An aspartate on one helix of this target, a Txe/YoeB family toxin from Lactobacillus, faced all three CDR loops of the starting nanobody. All structures and binding effects described here were computed, not measured.

Target: MDLIWTDRAWNEYLTWYSKGESKIVKRINKLIEDIKRHPYTGIGRPEGMQKDSQHRWARRVTHSDRLVYCIEDHRLVIYSCMTHYEGFKNDK

Starting nanobody: QVQLVESGGGLVQAGGSLRLSCVVSGSIFEYSHLGWYRQAPGKQRELVAAISRKGFIAYVDSVKGRFTISKDNAKKTVYLQMNSLKPEDTADYFCNLNPSYRGYPEVWGQGTQVTVSS

Predicted complex (target, then binder):
């Protein structure tokens, strides 16, 4: 399954590296590999995002951070991997 | 069709230097995230250095201060300058291109082996 990083997701991923958060980076990598095997089940409490027109899903990165993704045309699209939902509550 | 060709790997003594190059065919180079990954036998592939399409650069902690990623848009080439090499840097090194557009999948090179002897 091919992997696509949006600009936001890639910048957040690189920000985890810049902060020296090696455990968080390893967690994200593990989640991505798990999603490729079974997109809607597995580690990180997979959860469909309610009222999301793009049918996005989330997995837990930390207590407050989520890996947000969807599957499109047999490709894994990563939308974000750091939770900064300024006024955005519909992703619960 | 996008292809990535790595070169510059080899055998080097600890403390030495190598410069990896990755030439990208096609016009998507400037609109893509570029990265160098490495994989040692029996280990998962890991990102070593990256440059986002807008120029943000990051490194894994173990190579900070020793490795430098750069790119040349005119030559459609991304580089990894590796200084002060350690045996722990021994791995296959892979170039990666991620165009961040839904119509374009990520692309990998075939890899170039770096072996650092003590």

Numbering runs sequentially along each chain, not by an antibody scheme. The aspartate, target Asp7, was met by the binder's His33, Arg53 and Ser100. Binder framework and CDR2 residues covered Trp10, Tyr13, Leu14 and Tyr17 on the same helix, while CDR3 reached the neighboring strands. Each step altered the incumbent, the best design so far, and was compared with it.

## Step 1: Tyr59Val and Ser100Met

In the binder, Tyr59 of CDR2 grazed target Tyr17, and Ser100 of CDR3 hydrogen-bonded to Asp7. Replacing them with valine and methionine was predicted to impair binding. No reliable pose emerged. Methionine lacks serine's hydroxyl, but either substitution could have been responsible.

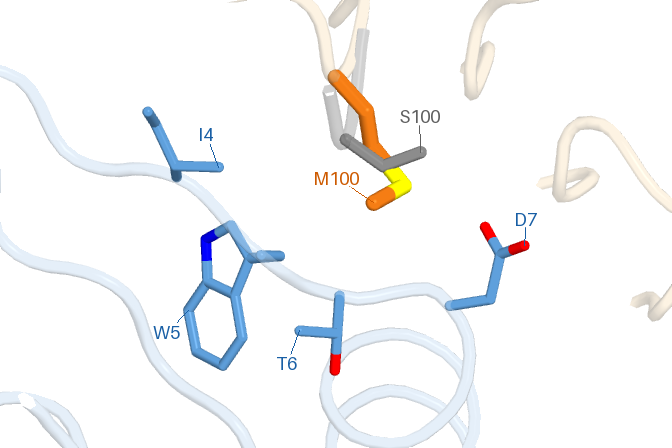
Ser100Met beside target Trp5, Thr6 and Asp7, with the old side chain in gray, the new one in orange and target residues in blue. These views use one predicted model apiece and draw its polar contacts as dashes; the text counts only contacts that most of the models share.

## Step 2: Ala58Lys and Ser100Pro

Ala58 in CDR2 rested against target Leu14, and Ser100 still held Asp7. The pair ranked far lower and could not be placed with confidence. A charge beside leucine or a proline constraining CDR3 might each explain that.

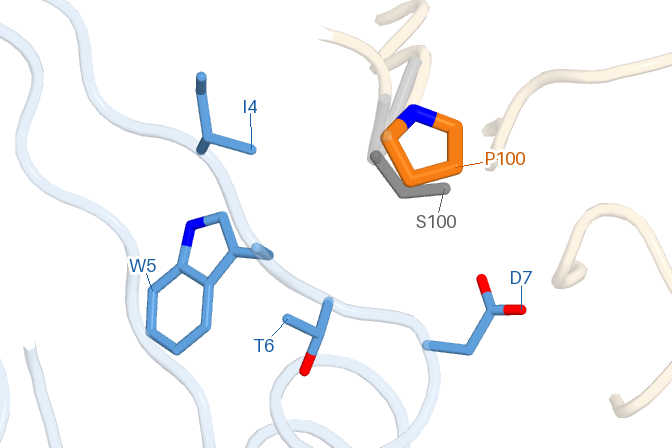
Ser100Pro with target Ile4, Trp5, Thr6 and Asp7.

## Step 3: Arg102Pro

Arg102 in CDR3 formed a salt bridge with target Glu72, hydrogen-bonded to Arg75 through its backbone, and both bonded to and leaned on Tyr79. With proline there, computed binding was about unchanged, and the incumbent stayed. Proline only brushed Ile4, so the arginine's contacts apparently mattered less than they seemed to.

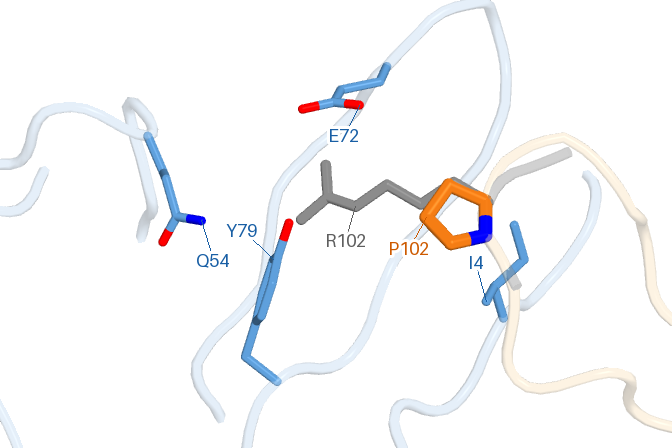
Arg102Pro with target Ile4, Gln54, Glu72 and Tyr79.

## Step 4: Phe56His and Glu106Ser

Phe56 in CDR2 lay against target Leu14, and Glu106 in CDR3 against Leu3. This combination underperformed in silico. Both replacements were smaller and may have covered the leucines less well, but no dependable pose was available to check.

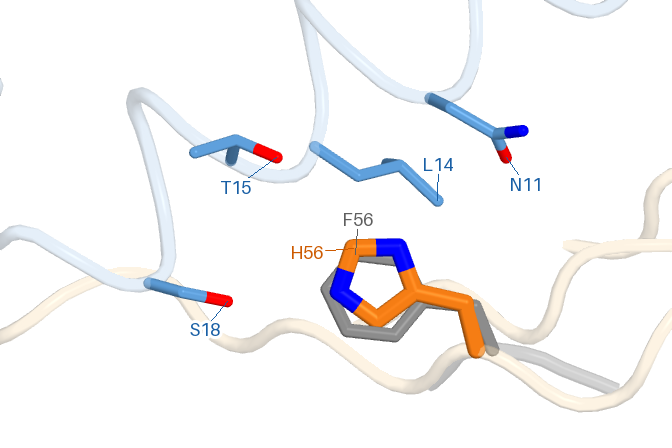
Phe56His with target Asn11, Leu14, Thr15 and Ser18.

## Step 5: Ser100Gly

This substitution removed the side chain that hydrogen-bonded to target Asp7. Computed binding went up, and the variant became the incumbent. Gly100 bonded to Asp7 backbone to backbone instead. Glycine's small size and flexibility probably let the loop settle against the target's main chain.

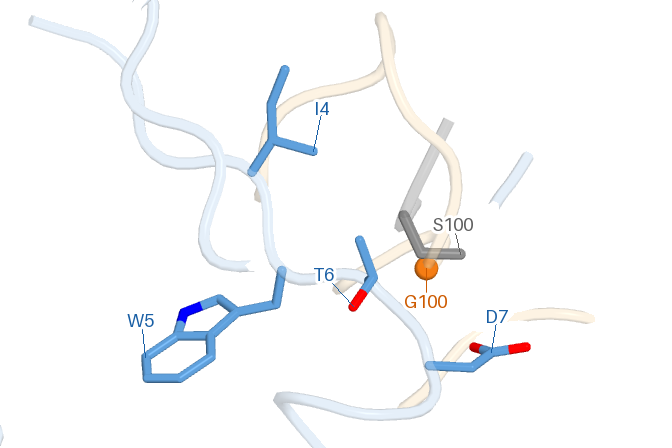
Ser100Gly with target Ile4, Trp5, Thr6 and Asp7.

## Step 6: Phe56Leu and Glu106Ile

Phe56 touched target Leu14, while Glu106 lay against Leu3 and now shared a backbone hydrogen bond with it. The calculation strongly disfavored the two aliphatic replacements. Yet Leu56 still met Leu14, and Ile106 kept both interactions with Leu3 while also reaching Trp5. The contacts did not explain the loss.

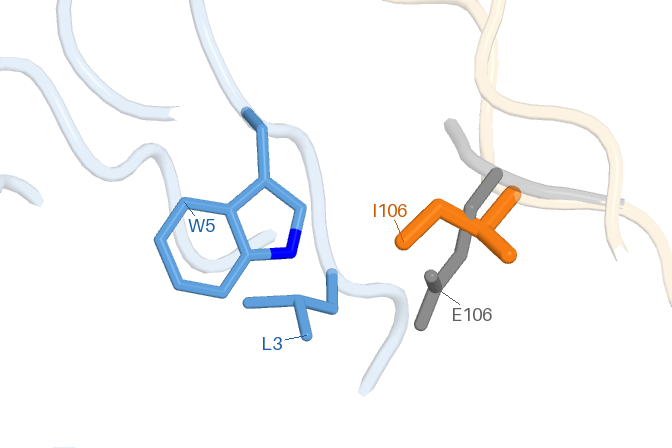
Glu106Ile with target Leu3 and Trp5.

## Step 7: Asn98Phe

Asn98 in CDR3 sat against target Trp5. With phenylalanine in its place, the design ranked lower. The ring touched both Trp5 and Trp10, but binder Glu106 lost its backbone bond and side-by-side contact with Leu3. The extra bulk may have pushed the end of CDR3 off that strand.

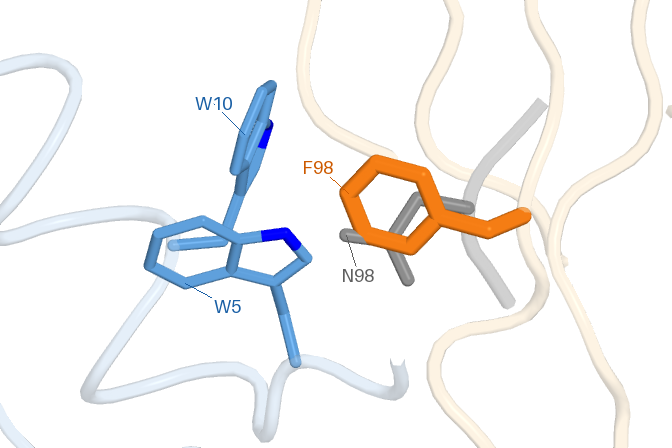
Asn98Phe with target Trp5 and Trp10.

## Step 8: Tyr104Val

Tyr104 in CDR3 made only glancing contact with target Ile4. Valine left predicted binding essentially level and was not kept. It was just as peripheral, suggesting that the aromatic ring contributed little to the interface.

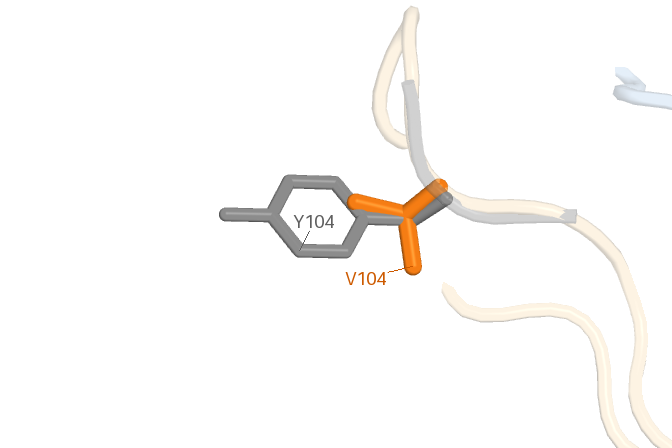
Tyr104Val, with no target residue near enough to be drawn.

## Step 9: Gly100Ile and Tyr101Phe

Gly100 held the backbone bond to target Asp7, and its CDR3 neighbor Tyr101 skimmed Ile4 and Trp5. Computed binding fell sharply with the two substitutions, and the pose became uncertain. A branched side chain could have crowded the space glycine occupied, although its effect was not tested alone.

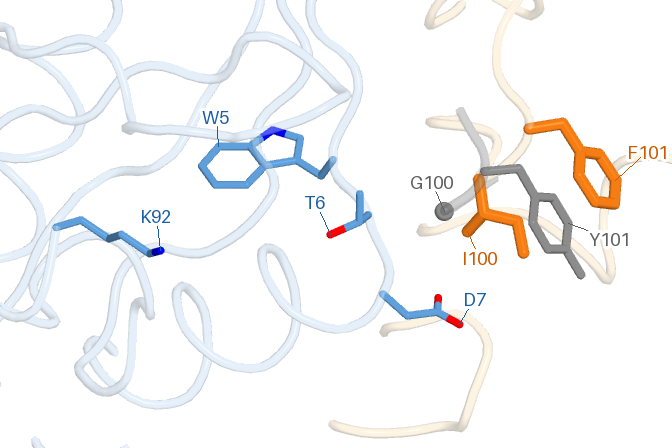
Gly100Ile and Tyr101Phe with target Trp5, Thr6, Asp7 and Lys92.

## Step 10: Gly100Glu

Here only Gly100, the backbone partner of target Asp7, was replaced. Glutamate was predicted to impair binding severely. Its carboxylate sat close to that of Asp7, and the backbone bond was gone, so repulsion was a likely contributor. Gains elsewhere did not compensate: binder His33 pressed against Asp7, and Lys64 and Asn98 bonded to the backbones of target Ser18 and Trp5, respectively.

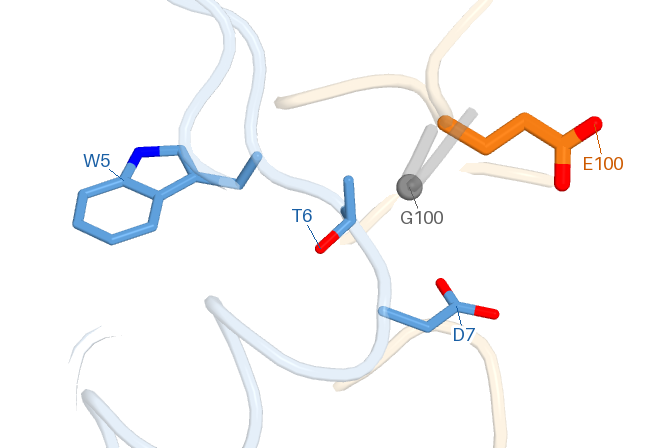
Gly100Glu with target Trp5, Thr6 and Asp7.

## Step 11: Gly100Asn and Tyr101Trp

These substitutions again replaced the glycine bonded to target Asp7 and the tyrosine at the edge of Ile4 and Trp5. The variant underperformed by a wide margin in silico. Asn100 nevertheless touched Thr6 and Asp7 and hydrogen-bonded to the aspartate's side chain and backbone, while Trp101 just reached Ile4. Those bonds may have been a poor trade for the close main-chain pairing, or the tryptophan may have been costly.

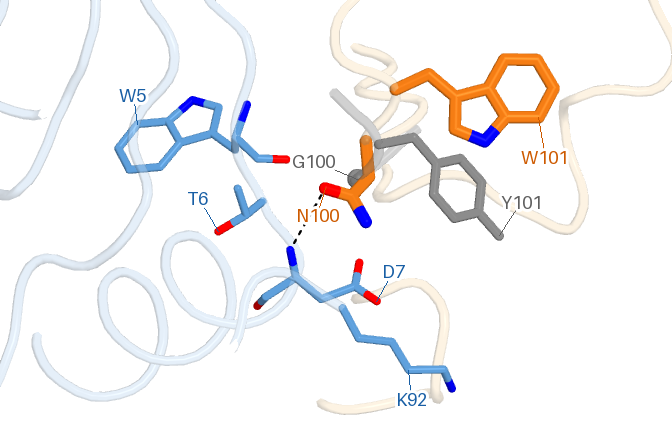
Gly100Asn and Tyr101Trp with target Trp5, Thr6, Asp7 and Lys92.

## Step 12: Phe56Ile and Gly100Asp

Phe56 covered target Leu14, and Gly100 paired with the Asp7 backbone. Isoleucine and aspartate together ranked much lower, with no trustworthy pose. A second acid beside Asp7 would fit the result with glutamate, but the change at position 56 could have shared the blame.

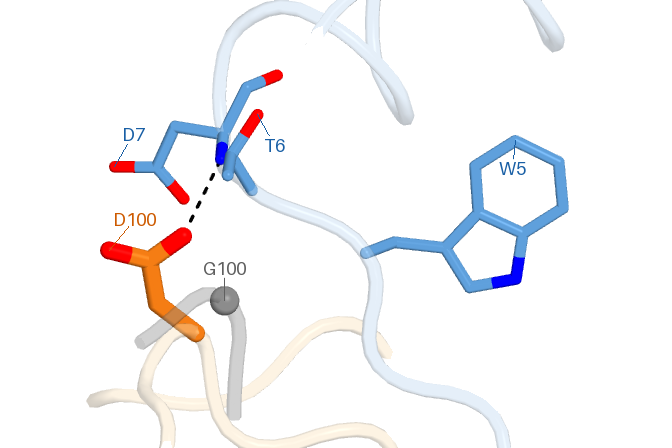
Gly100Asp with target Trp5, Thr6 and Asp7.

## Step 13: Ser52Thr and Arg53Lys

In CDR2, Ser52 lightly touched target Asn11 and Leu14, and Arg53 formed a salt bridge with Asp7. The calculation favored this conservative pair, and both were carried forward. Lys53 preserved the salt bridge, while Thr52 added a faint contact with Trp10. Its methyl group may have improved the fit against the helix, though neither substitution could be credited alone.

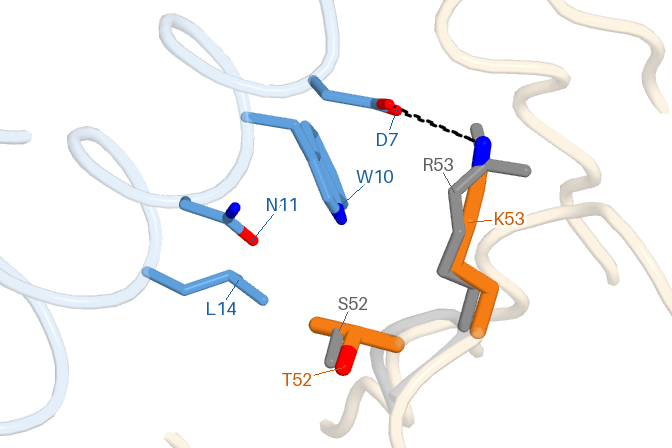
Ser52Thr and Arg53Lys with target Asp7, Trp10, Asn11 and Leu14.

## Step 14: His33Asn and Phe56Arg

His33 in CDR1 hydrogen-bonded to target Asp7 and lay against Trp10, while Phe56 rested on Leu14. The two substitutions were predicted to improve binding and joined the incumbent.

Asn33 retained both roles of the histidine, and binder Lys53 now also nestled against Asp7. Arg56 kept the Leu14 contact and added hydrogen bonds to Thr15 and to the side chain and backbone of Asn11. Arginine plausibly suited this spot because its hydrocarbon stem could cover leucine while its tip reached polar neighbors. Its share of the gain could not be separated from that of Asn33.

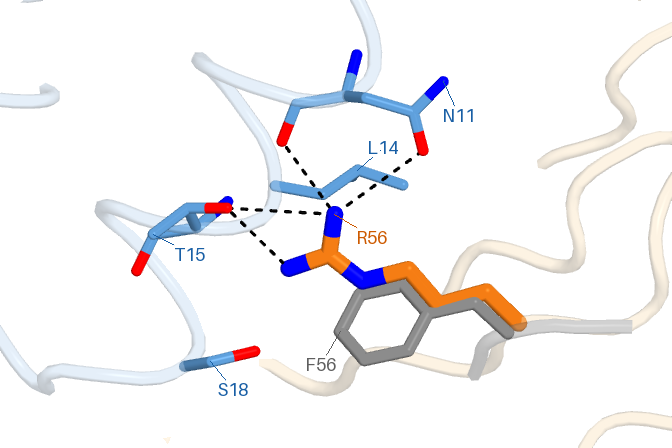
Phe56Arg with target Asn11, Leu14, Thr15 and Ser18.

## Step 15: Arg102Pro

In the updated incumbent, Arg102 still bridged to target Glu72 and engaged Tyr79. Proline again ranked about the same, so arginine remained. Pro102 traded those interactions for contact with Thr6, further suggesting that the salt bridge was dispensable.

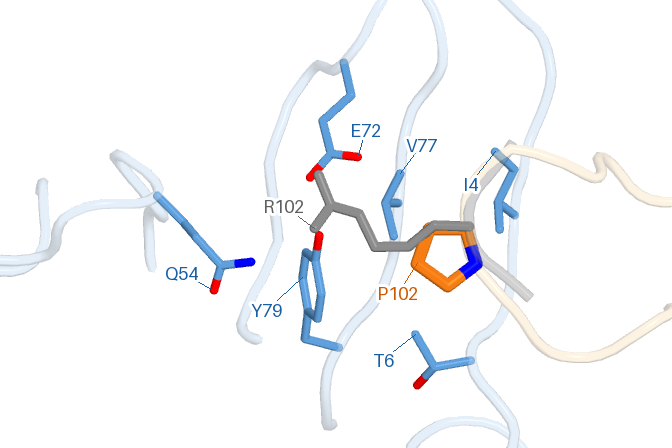
Arg102Pro with target Thr6, Gln54, Glu72 and Tyr79.

## Step 16: Tyr59Pro

Tyr59 had only marginal contact with target Tyr17. Computed binding went down with proline, and the incumbent stood. Pro59 made no lasting contact, and binder framework residue Leu47 lost touch with target Tyr13. Proline may have distorted the binder strand that supports this surface.

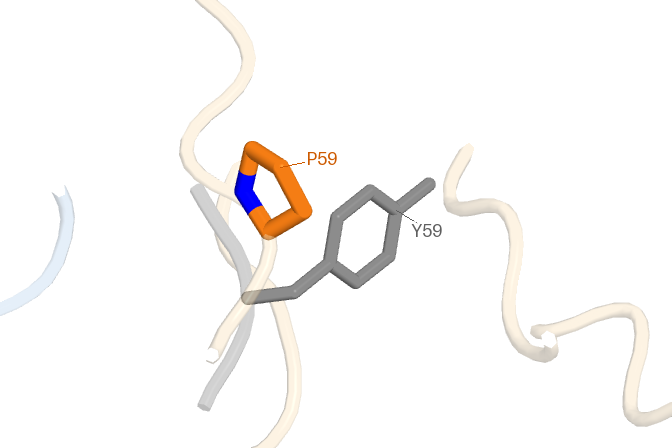
Tyr59Pro, with no target residue close enough to be shown.

## The final design

The best design overall came from step 14 and carried His33Asn, Ser52Thr, Arg53Lys, Phe56Arg and Ser100Gly. It ranked far higher than the start, with a confidently predicted interface.

Final nanobody: QVQLVESGGGLVQAGGSLRLSCVVSGSIFEYSNLGWYRQAPGKQRELVAAITKKGRIAYVDSVKGRFTISKDNAKKTVYLQMNSLKPEDTADYFCNLNPGYRGYPEVWGQGTQVTVSS

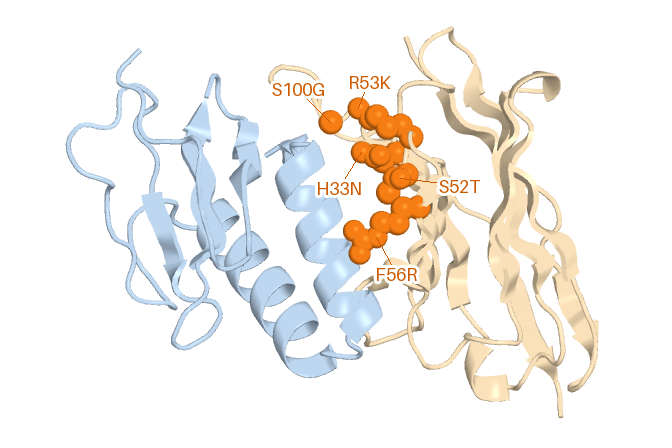
The final complex, with the target in pale blue, the binder in pale orange and side chains that differ from the start as orange spheres.

## What this target wants

The predictions favored surrounding target Asp7 with a hydrogen-bonding side chain at binder position 33, a positive charge at 53 and glycine at 100 for backbone pairing. Every variant with a residue larger than serine at 100 ranked lower, although only glutamate was tested alone.

Along the helix, the favored design kept binder Leu47, Ala50, Ala58 and Val60 as a nonpolar surface for target Trp10, Tyr13, Leu14 and Tyr17. It placed threonine at 52 and arginine at 56, the latter spanning Leu14 and polar Asn11 and Thr15. On the strands, it kept compact Asn98 against target Trp5 and the backbone of Glu106 paired with Leu3. Binder positions 102 and 104 tolerated the replacements tried.

The calculations argued against an acid or bulk at 100, a large ring at 98 and proline at 59. They also showed that added contacts did not guarantee better predicted binding, especially where a backbone hydrogen bond was lost.